Side-chain swaps in a nanobody against glutathione S-transferase

This site on glutathione S-transferase poses a problem of mixed chemistry. Its helices and loops present acidic, basic and nonpolar side chains alongside exposed backbone, and a binder must make up for the water it displaces from each polar group it covers. The binder here is a 116-residue nanobody. All structures and outcomes are predictions drawn from modeled interfaces, not measurements.

Target sequence: MQLYYAPNTISVAVAIALEEAGIEYETVEIDFAAKEQTGAAYGQINPKNRVPALAVEGGILTETGALLEYIADLAPDAGLRPQDPVRLARMREVMFYLASTMHVNHAHKLRGARWAKERTSWKDMQKMVPQTMSASCEYLSQFGLRGPFVLGDEISLADCYLYVVCTWLEGDGVNVADFPKIQNFMTAMEQRGSVRAVHAKGML

Starting nanobody: QLQLVESGGGLVQAGGSMRLSCAASGTGVLSSMGWHRQAPGKQRELVAKIARTLTFYDDSVKGRFTISRDNTKNTVYLQMNSLKVEDTAVYYCAAREGWEGGYTYWGQGTQVTVSS

The predicted pose of the binder on its target:
Amino acid sequence: MQLYYAPNTISVAVAIALEEAGIEYETVEIDFAAKEQTGAAYGQINPKNRVPALAVEGGILTETGALLEYIADLAPDAGLRPQDPVRLARMREVMFYLASTMHVNHAHKLRGARWAKERTSWKDMQKMVPQTMSASCEYLSQFGLRGPFVLGDEISLADCYLYVVCTWLEGDGVNVADFPKIQNFMTAMEQRGSVRAVHAKGML
Amino acid sequence: QLQLVESGGGLVQAGGSMRLSCAASGTGVLSSMGWHRQAPGKQRELVAKIARTLTFYDDSVKGRFTISRDNTKNTVYLQMNSLKVEDTAVYYCAAREGWEGGYTYWGQGTQVTVSS
């Protein structure tokens, strides 16, 4: 099993879940500085020109949320998904919010060319990032975080996703100290062997 | 662009202590800072790293070296105690920006020589 990743990207959430699941994996680092993600070789692996991509028996899987769910399917005893339908829906509610809203807002910092041609438009988008990311932190503090982790006292796939997104906050102009529940969430995640492992490997 | 300036290297007797420092200048938020070393004829290897609340040490230096960071000065320190001849190397400061695919910046290196 090979994970295509780049440092400090959302692809590291997949690595955190693999570590939590106790699944052996290899990494292939994609060099964003050299624009490798848009090169022809990587385009044959993931034509969306993004990380993560996970090479498994049967092909290449993509999309962070889908890869997290796949890992939970491979290691059901790891306890990464609740069995209760409401708790499962809340896990996915946060994961879809991260994928569709919070990550997209963060992407306006460096990825303005996805939406506009003009450099002045990119700069205008960048100016909004502190506000939109702070609004997401307010939502997560009031409604998304039900305990030290998203679902309460136990880790789930949503925490793997959220932790990496939270590592972007200071660079996005959000003072994490203004959000004690998020600060506590990050500290709780940083006590886990999975998070320590990805930091030790230089993925974060 | 970010620049890293190391200081504090030199000659020390085995069993002695030394403190390295590395100041980062420039703009940007650093996700991690750390130290690598390269002995003659060997590959550069991680010695210690600090990222937010986490510290990491190579097994060969655990209990002897301590990394710390002063975020107000964007400065990382390496306190090296109980130095051994095998700790002799060029020590390089490293820092990574917290952006997606973030770049790792390297200092010019400072020589640490441990004499018997």

Residues are numbered sequentially along each chain, without an antibody numbering scheme. Each trial is made on the running best, initially the starting nanobody, and compared with it.

1. Leu54→Trp changes a CDR2 residue that rests against target Glu190, Arg196 and His199. The variant ranks far worse. No reliable bound arrangement emerges, so there are no new contacts to inspect, but the indole may be too large for the space leucine occupies.

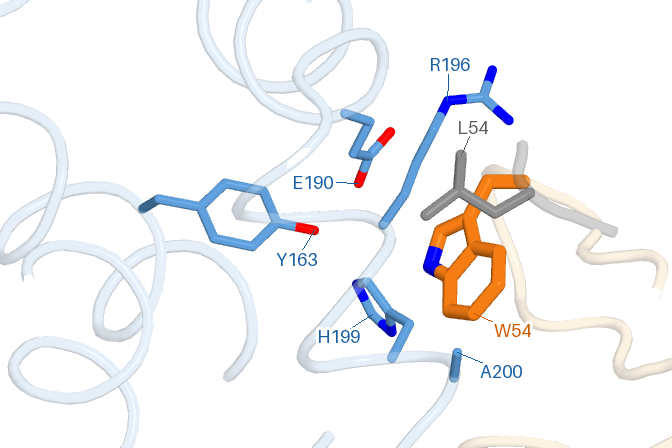
Leu54→Trp near target Glu190, Arg196 and His199, with the old side chain gray, the new one orange and target residues blue. Only one of the repeated predictions is pictured each time, with dashes for its possible hydrogen bonds; the text follows the consensus of the predictions, so the two can differ.

2. Lys49→Tyr replaces a CDR2 lysine that hydrogen-bonds to the backbone of target His199 and Leu204. The swap is predicted to be severely damaging. The complex cannot be modeled with confidence; plausibly, a rigid phenol cannot stand in for a flexible amine that reaches backbone oxygens.

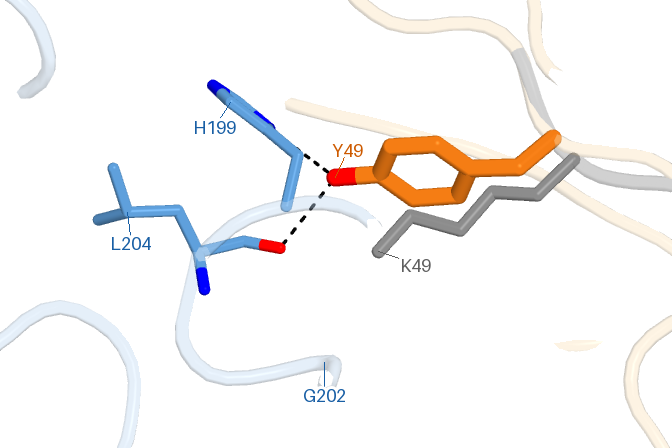
Lys49→Tyr with target His199, Gly202 and Leu204.

3. Leu54→Glu puts an acid where leucine meets target Glu190, Arg196 and His199. This design ranks much worse, and its placement on the target is uncertain. A carboxylate would probably be costly to bury and could repel target Glu190, despite the nearby arginine.

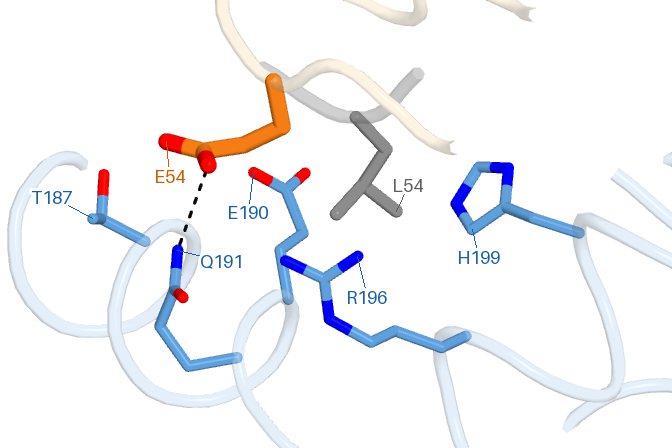
Leu54→Glu among target Glu190, Arg196 and His199.

4. Val29→Gln lengthens a CDR1 side chain lying against target Glu170 and Gly171. The result ranks worse. Glutamine still touches Glu170 and hydrogen-bonds to the Gly171 backbone, but binder Arg52 and Glu100 lose their bonds to target Thr187 and His103, respectively. Accommodating the longer residue may disturb the wider fit.

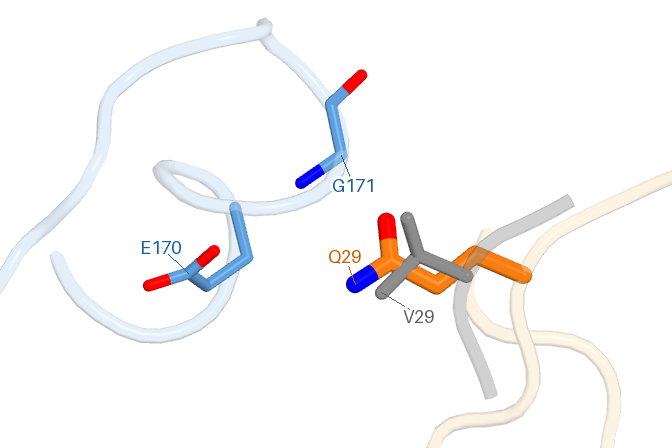
Val29→Gln beside target Glu170 and Gly171.

5. Glu100→Phe alters a CDR3 residue that contacts target Thr9 and Trp168, hydrogen-bonds to His103 and forms a salt bridge with Arg111. The change is predicted to be damaging. The ring lies against target Thr9, Phe32, His106 and Arg111, while binder Gly101 loses its backbone bond to target Pro7. Nonpolar contact apparently does not repay the lost polar interactions.

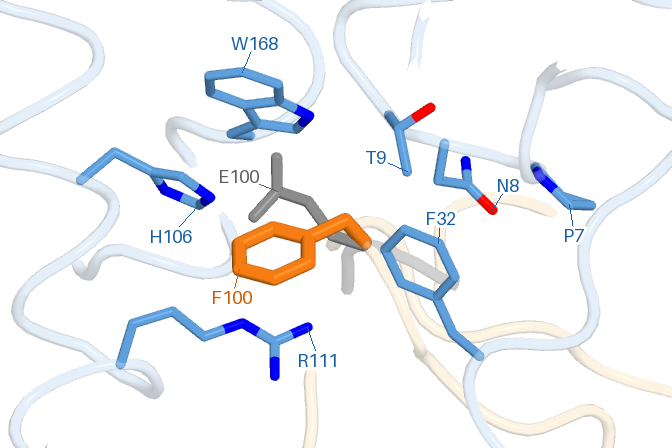
Glu100→Phe with target Thr9, Phe32, His106, Arg111 and Trp168.

6. Arg52→Leu exchanges a CDR2 arginine that lies along target Met186, hydrogen-bonds to Thr187 and pairs with the charge of Glu190. It ranks far worse than the running best. No dependable pose is found, perhaps because leucine offers neither the charge nor the hydrogen-bond donors that help locate this loop.

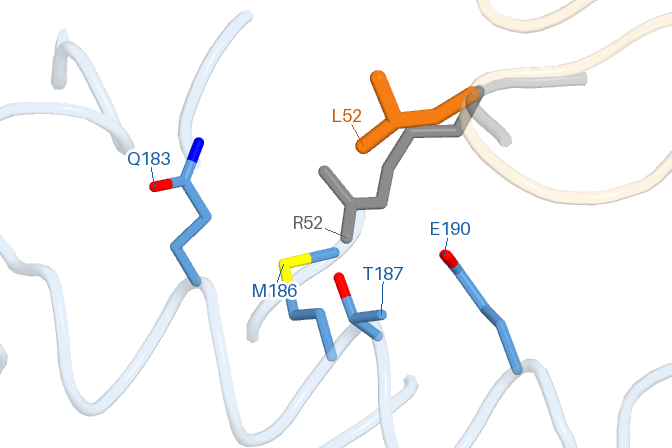
Arg52→Leu, with the variant laid onto the earlier pose, near target Met186, Thr187 and Glu190.

7. Gly98→Ser adds a small side chain in CDR3, where glycine only grazes target Asn8 and Trp168. The swap is predicted to be advantageous and is carried forward. Serine hydrogen-bonds to the backbone of target Gly171, and binder Arg96 and Glu100 gain contact with target Asn8 and His103, respectively. The hydroxyl's new bond likely helps outweigh the loss of the one between binder Gly101 and target Pro7.

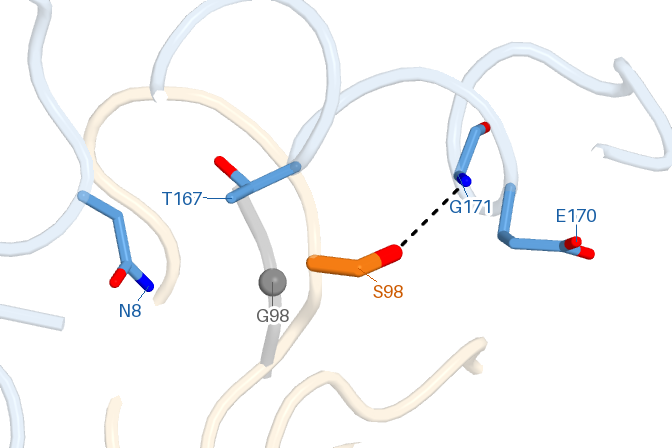
Gly98→Ser with target Asn8, Thr167 and Gly171.

8. Arg52→Asn shortens the residue that engages target Met186, Thr187 and Glu190 and, in the running best, also bonds to the Gln183 backbone. The predicted damage is large. The nanobody shifts: asparagine meets target Glu170, binder Val29 leaves its partners, and binder Lys62 approaches the like charge of target Arg196. A short, neutral amide seems unable to hold the original arrangement.

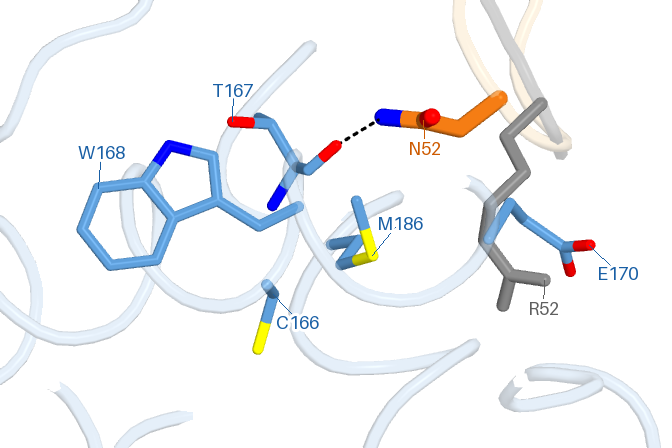
Arg52→Asn, with the old binder laid onto the new pose, near target Thr167, Glu170 and Met186.

9. Leu54→Thr places a smaller, polar residue at leucine's contact with target Glu190, Arg196 and His199. The variant ranks worse. Threonine touches and hydrogen-bonds to Glu190 but no longer covers the other two. Together with the tryptophan and glutamate results, this suggests a preference for a medium-sized hydrocarbon.

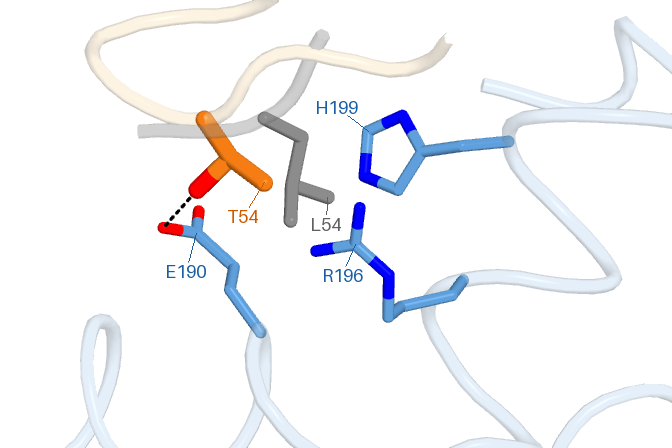
Leu54→Thr beside target Glu190, Arg196 and His199.

10. Ser31→Glu introduces a charge in CDR1, where serine has only marginal contact with target Asn8. This swap is predicted to be strongly damaging. Glutamate merely brushes target His199. The contacts do not explain so large an effect, though partly burying an unpaired charge is one possibility.

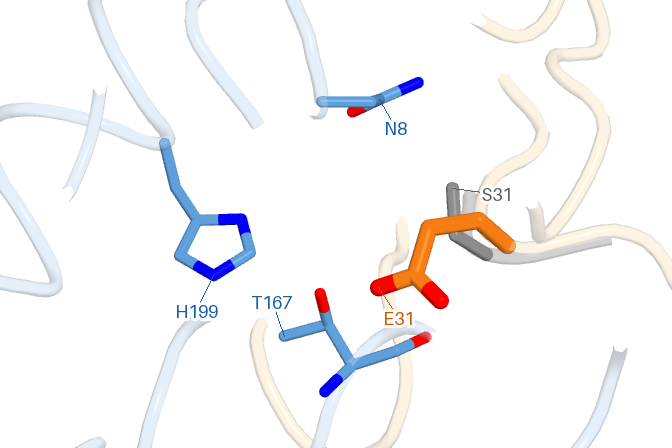
Ser31→Glu with target Asn8, Thr167 and His199.

11. Lys49→Gly removes the side chain that bonds to the backbone of target His199 and Leu204. The design ranks far worse. Glycine makes no lasting contact, and binder Phe56 parts from target Arg196. Since both a large ring and no side chain fare poorly, lysine's reach and amine are probably what matter.

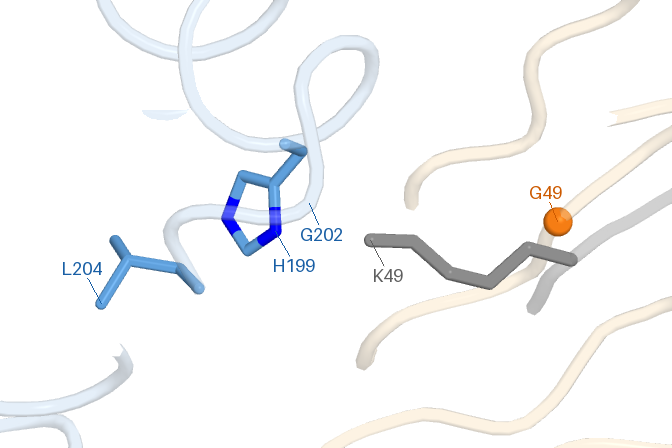
Lys49→Gly near target His199, Gly202 and Leu204.

12. Ser31→Phe sets an aromatic ring in place of the serine that skims target Asn8. It ranks better and becomes the running best, alongside the retained Ser98. Phenylalanine settles against target Thr167 and His199, although binder Glu100 loses some contact with target His106. The ring likely covers surface that serine cannot reach, without the cost of burying a charge.

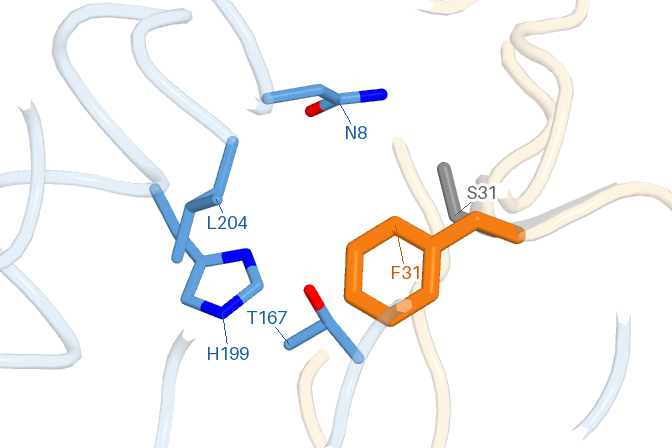
Ser31→Phe among target Asn8, Thr167, His199 and Leu204.

13. Phe56→Arg replaces a CDR2 ring that lies across target Arg196, His199 and Ala200. A much worse ranking follows. Arginine touches Ala200 and bonds to its backbone but gives up the other two residues. Lost nonpolar contact and repulsion from target Arg196 are both plausible causes.

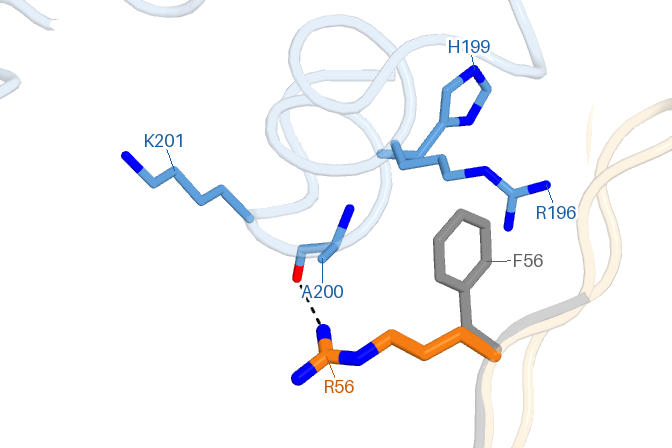
Phe56→Arg with target Arg196, His199, Ala200 and Lys201.

14. Glu100→Pro changes a residue that now contacts target Thr9 and Trp168, hydrogen-bonds to His103 and the Ile10 backbone, and bonds through its own backbone to His106. The swap is predicted to be highly damaging. Proline touches target Thr9, His106 and Trp168 but makes none of those bonds, and binder Arg52, Ser98 and Gly101 also lose hydrogen bonds. Besides removing the carboxylate, proline may distort the loop.

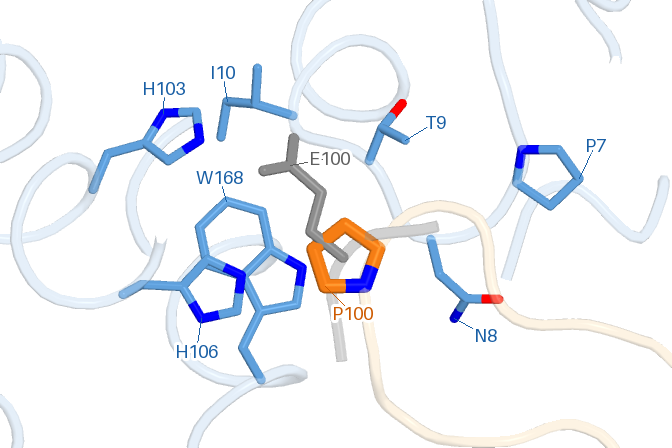
Glu100→Pro near target Thr9, Ile10, His103, His106 and Trp168.

15. Ser98→Thr adds a methyl group to the serine, which by now bonds to the backbone of both target Thr167 and Gly171. The variant ranks far worse. Threonine makes only glancing contacts, and binder Glu100 loses its bonds to target Ile10 and His103. The branch probably keeps the hydroxyl from seating and displaces the adjoining loop.

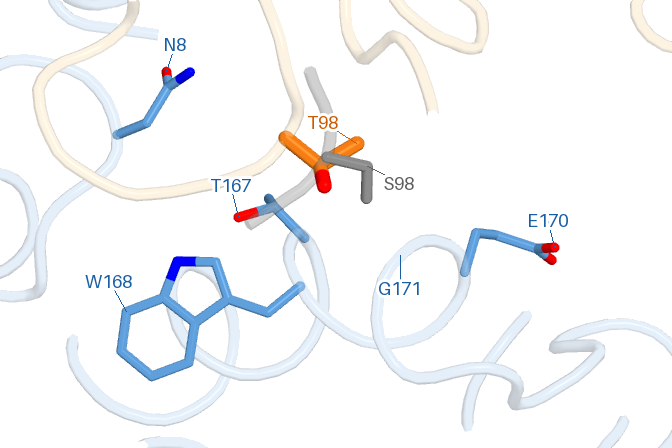
Ser98→Thr beside target Asn8, Thr167, Trp168 and Gly171.

16. Phe56→Leu trades the ring on target Arg196, His199 and Ala200 for a smaller aliphatic group. Predicted to be advantageous, the swap joins the running best. Leucine keeps the same partners, while binder Lys49 gains a hydrogen bond to target His199, binder Arg52 bonds to the target Gln183 backbone, and binder Thr53 meets target Thr187. Less bulk may let CDR2 sit closer while preserving nonpolar contact.

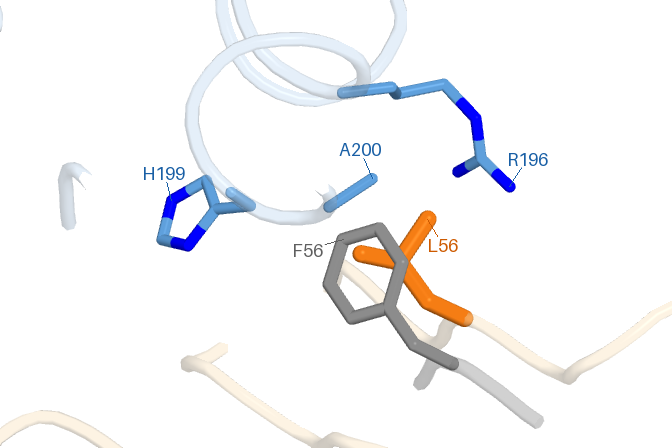
Phe56→Leu with target Arg196, His199 and Ala200.

17. Thr53→Lys puts a positive charge at a CDR2 position that touches target Thr187 and bonds to Glu190 through both side chain and backbone. The swap is predicted to be tolerated, with the ranking essentially unchanged, and threonine stays. Lysine only skirts those residues and forms no salt bridge. The threonine's bonds may therefore contribute little net benefit.

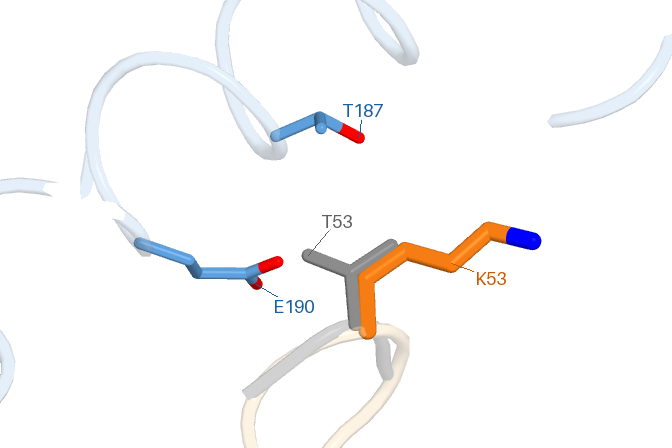
Thr53→Lys beside target Thr187 and Glu190.

18. Arg52→Met substitutes a long, neutral chain for the arginine that engages target Gln183, Met186, Thr187 and Glu190. It ranks worse. Methionine lies against the first three but supplies no salt bridge or side-chain hydrogen bonds. Its length and flexibility may preserve part of arginine's role, which would fit a smaller penalty than those seen with leucine or asparagine in earlier designs.

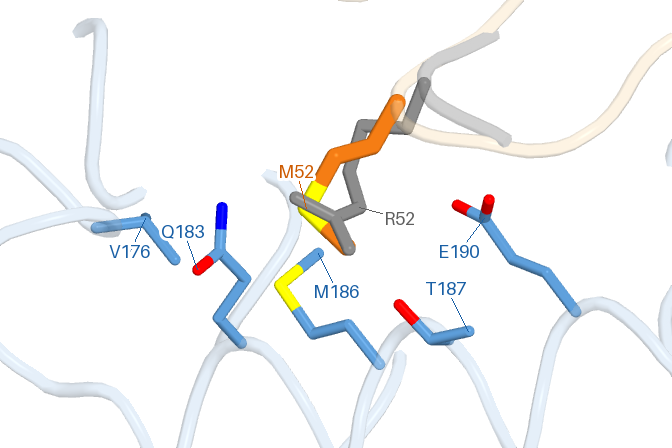
Arg52→Met among target Gln183, Met186, Thr187 and Glu190.

The overall best design carries Ser31→Phe + Phe56→Leu + Gly98→Ser. It ranks far better than the start, and its interface is modeled with confidence.

Final nanobody: QLQLVESGGGLVQAGGSMRLSCAASGTGVLFSMGWHRQAPGKQRELVAKIARTLTLYDDSVKGRFTISRDNTKNTVYLQMNSLKVEDTAVYYCAARESWEGGYTYWGQGTQVTVSS

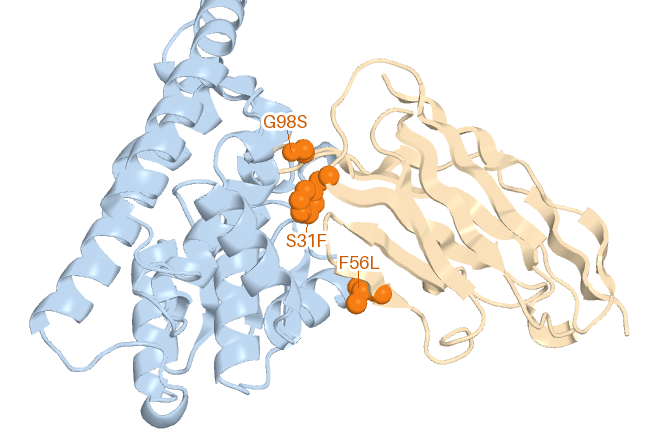
The final complex, with the target pale blue, the binder pale orange and side chains that differ from the start as orange spheres.

Against this target, the predictions favor a binder that combines well-placed polar anchors with nonpolar side chains of suitable size. In CDR2, the anchors are Lys49, which reaches the backbone of target His199 and Leu204, and Arg52, which pairs with target Glu190 and bonds to Gln183 and Thr187. In CDR3, they are a small, unbranched hydroxyl at position 98, facing the backbone of target Thr167 and Gly171, and glutamate at position 100, bonding to target Ile10 and His103.

For nonpolar contact, the predictions favor leucines at binder positions 54 and 56, against the target helix bearing Arg196 and His199, a phenyl ring at position 31, against target Thr167, and compact valine over glutamine at position 29. Binder position 53 appears more permissive, although only lysine is tried there. The swaps to avoid are those that neutralize binder positions 49, 52 or 100, put an acid at 31 or 54 or arginine at 56, make 54 much bulkier or small and polar, or add a branch at 98. A new hydrogen bond alone does not ensure a better ranking when the surrounding contacts suffer.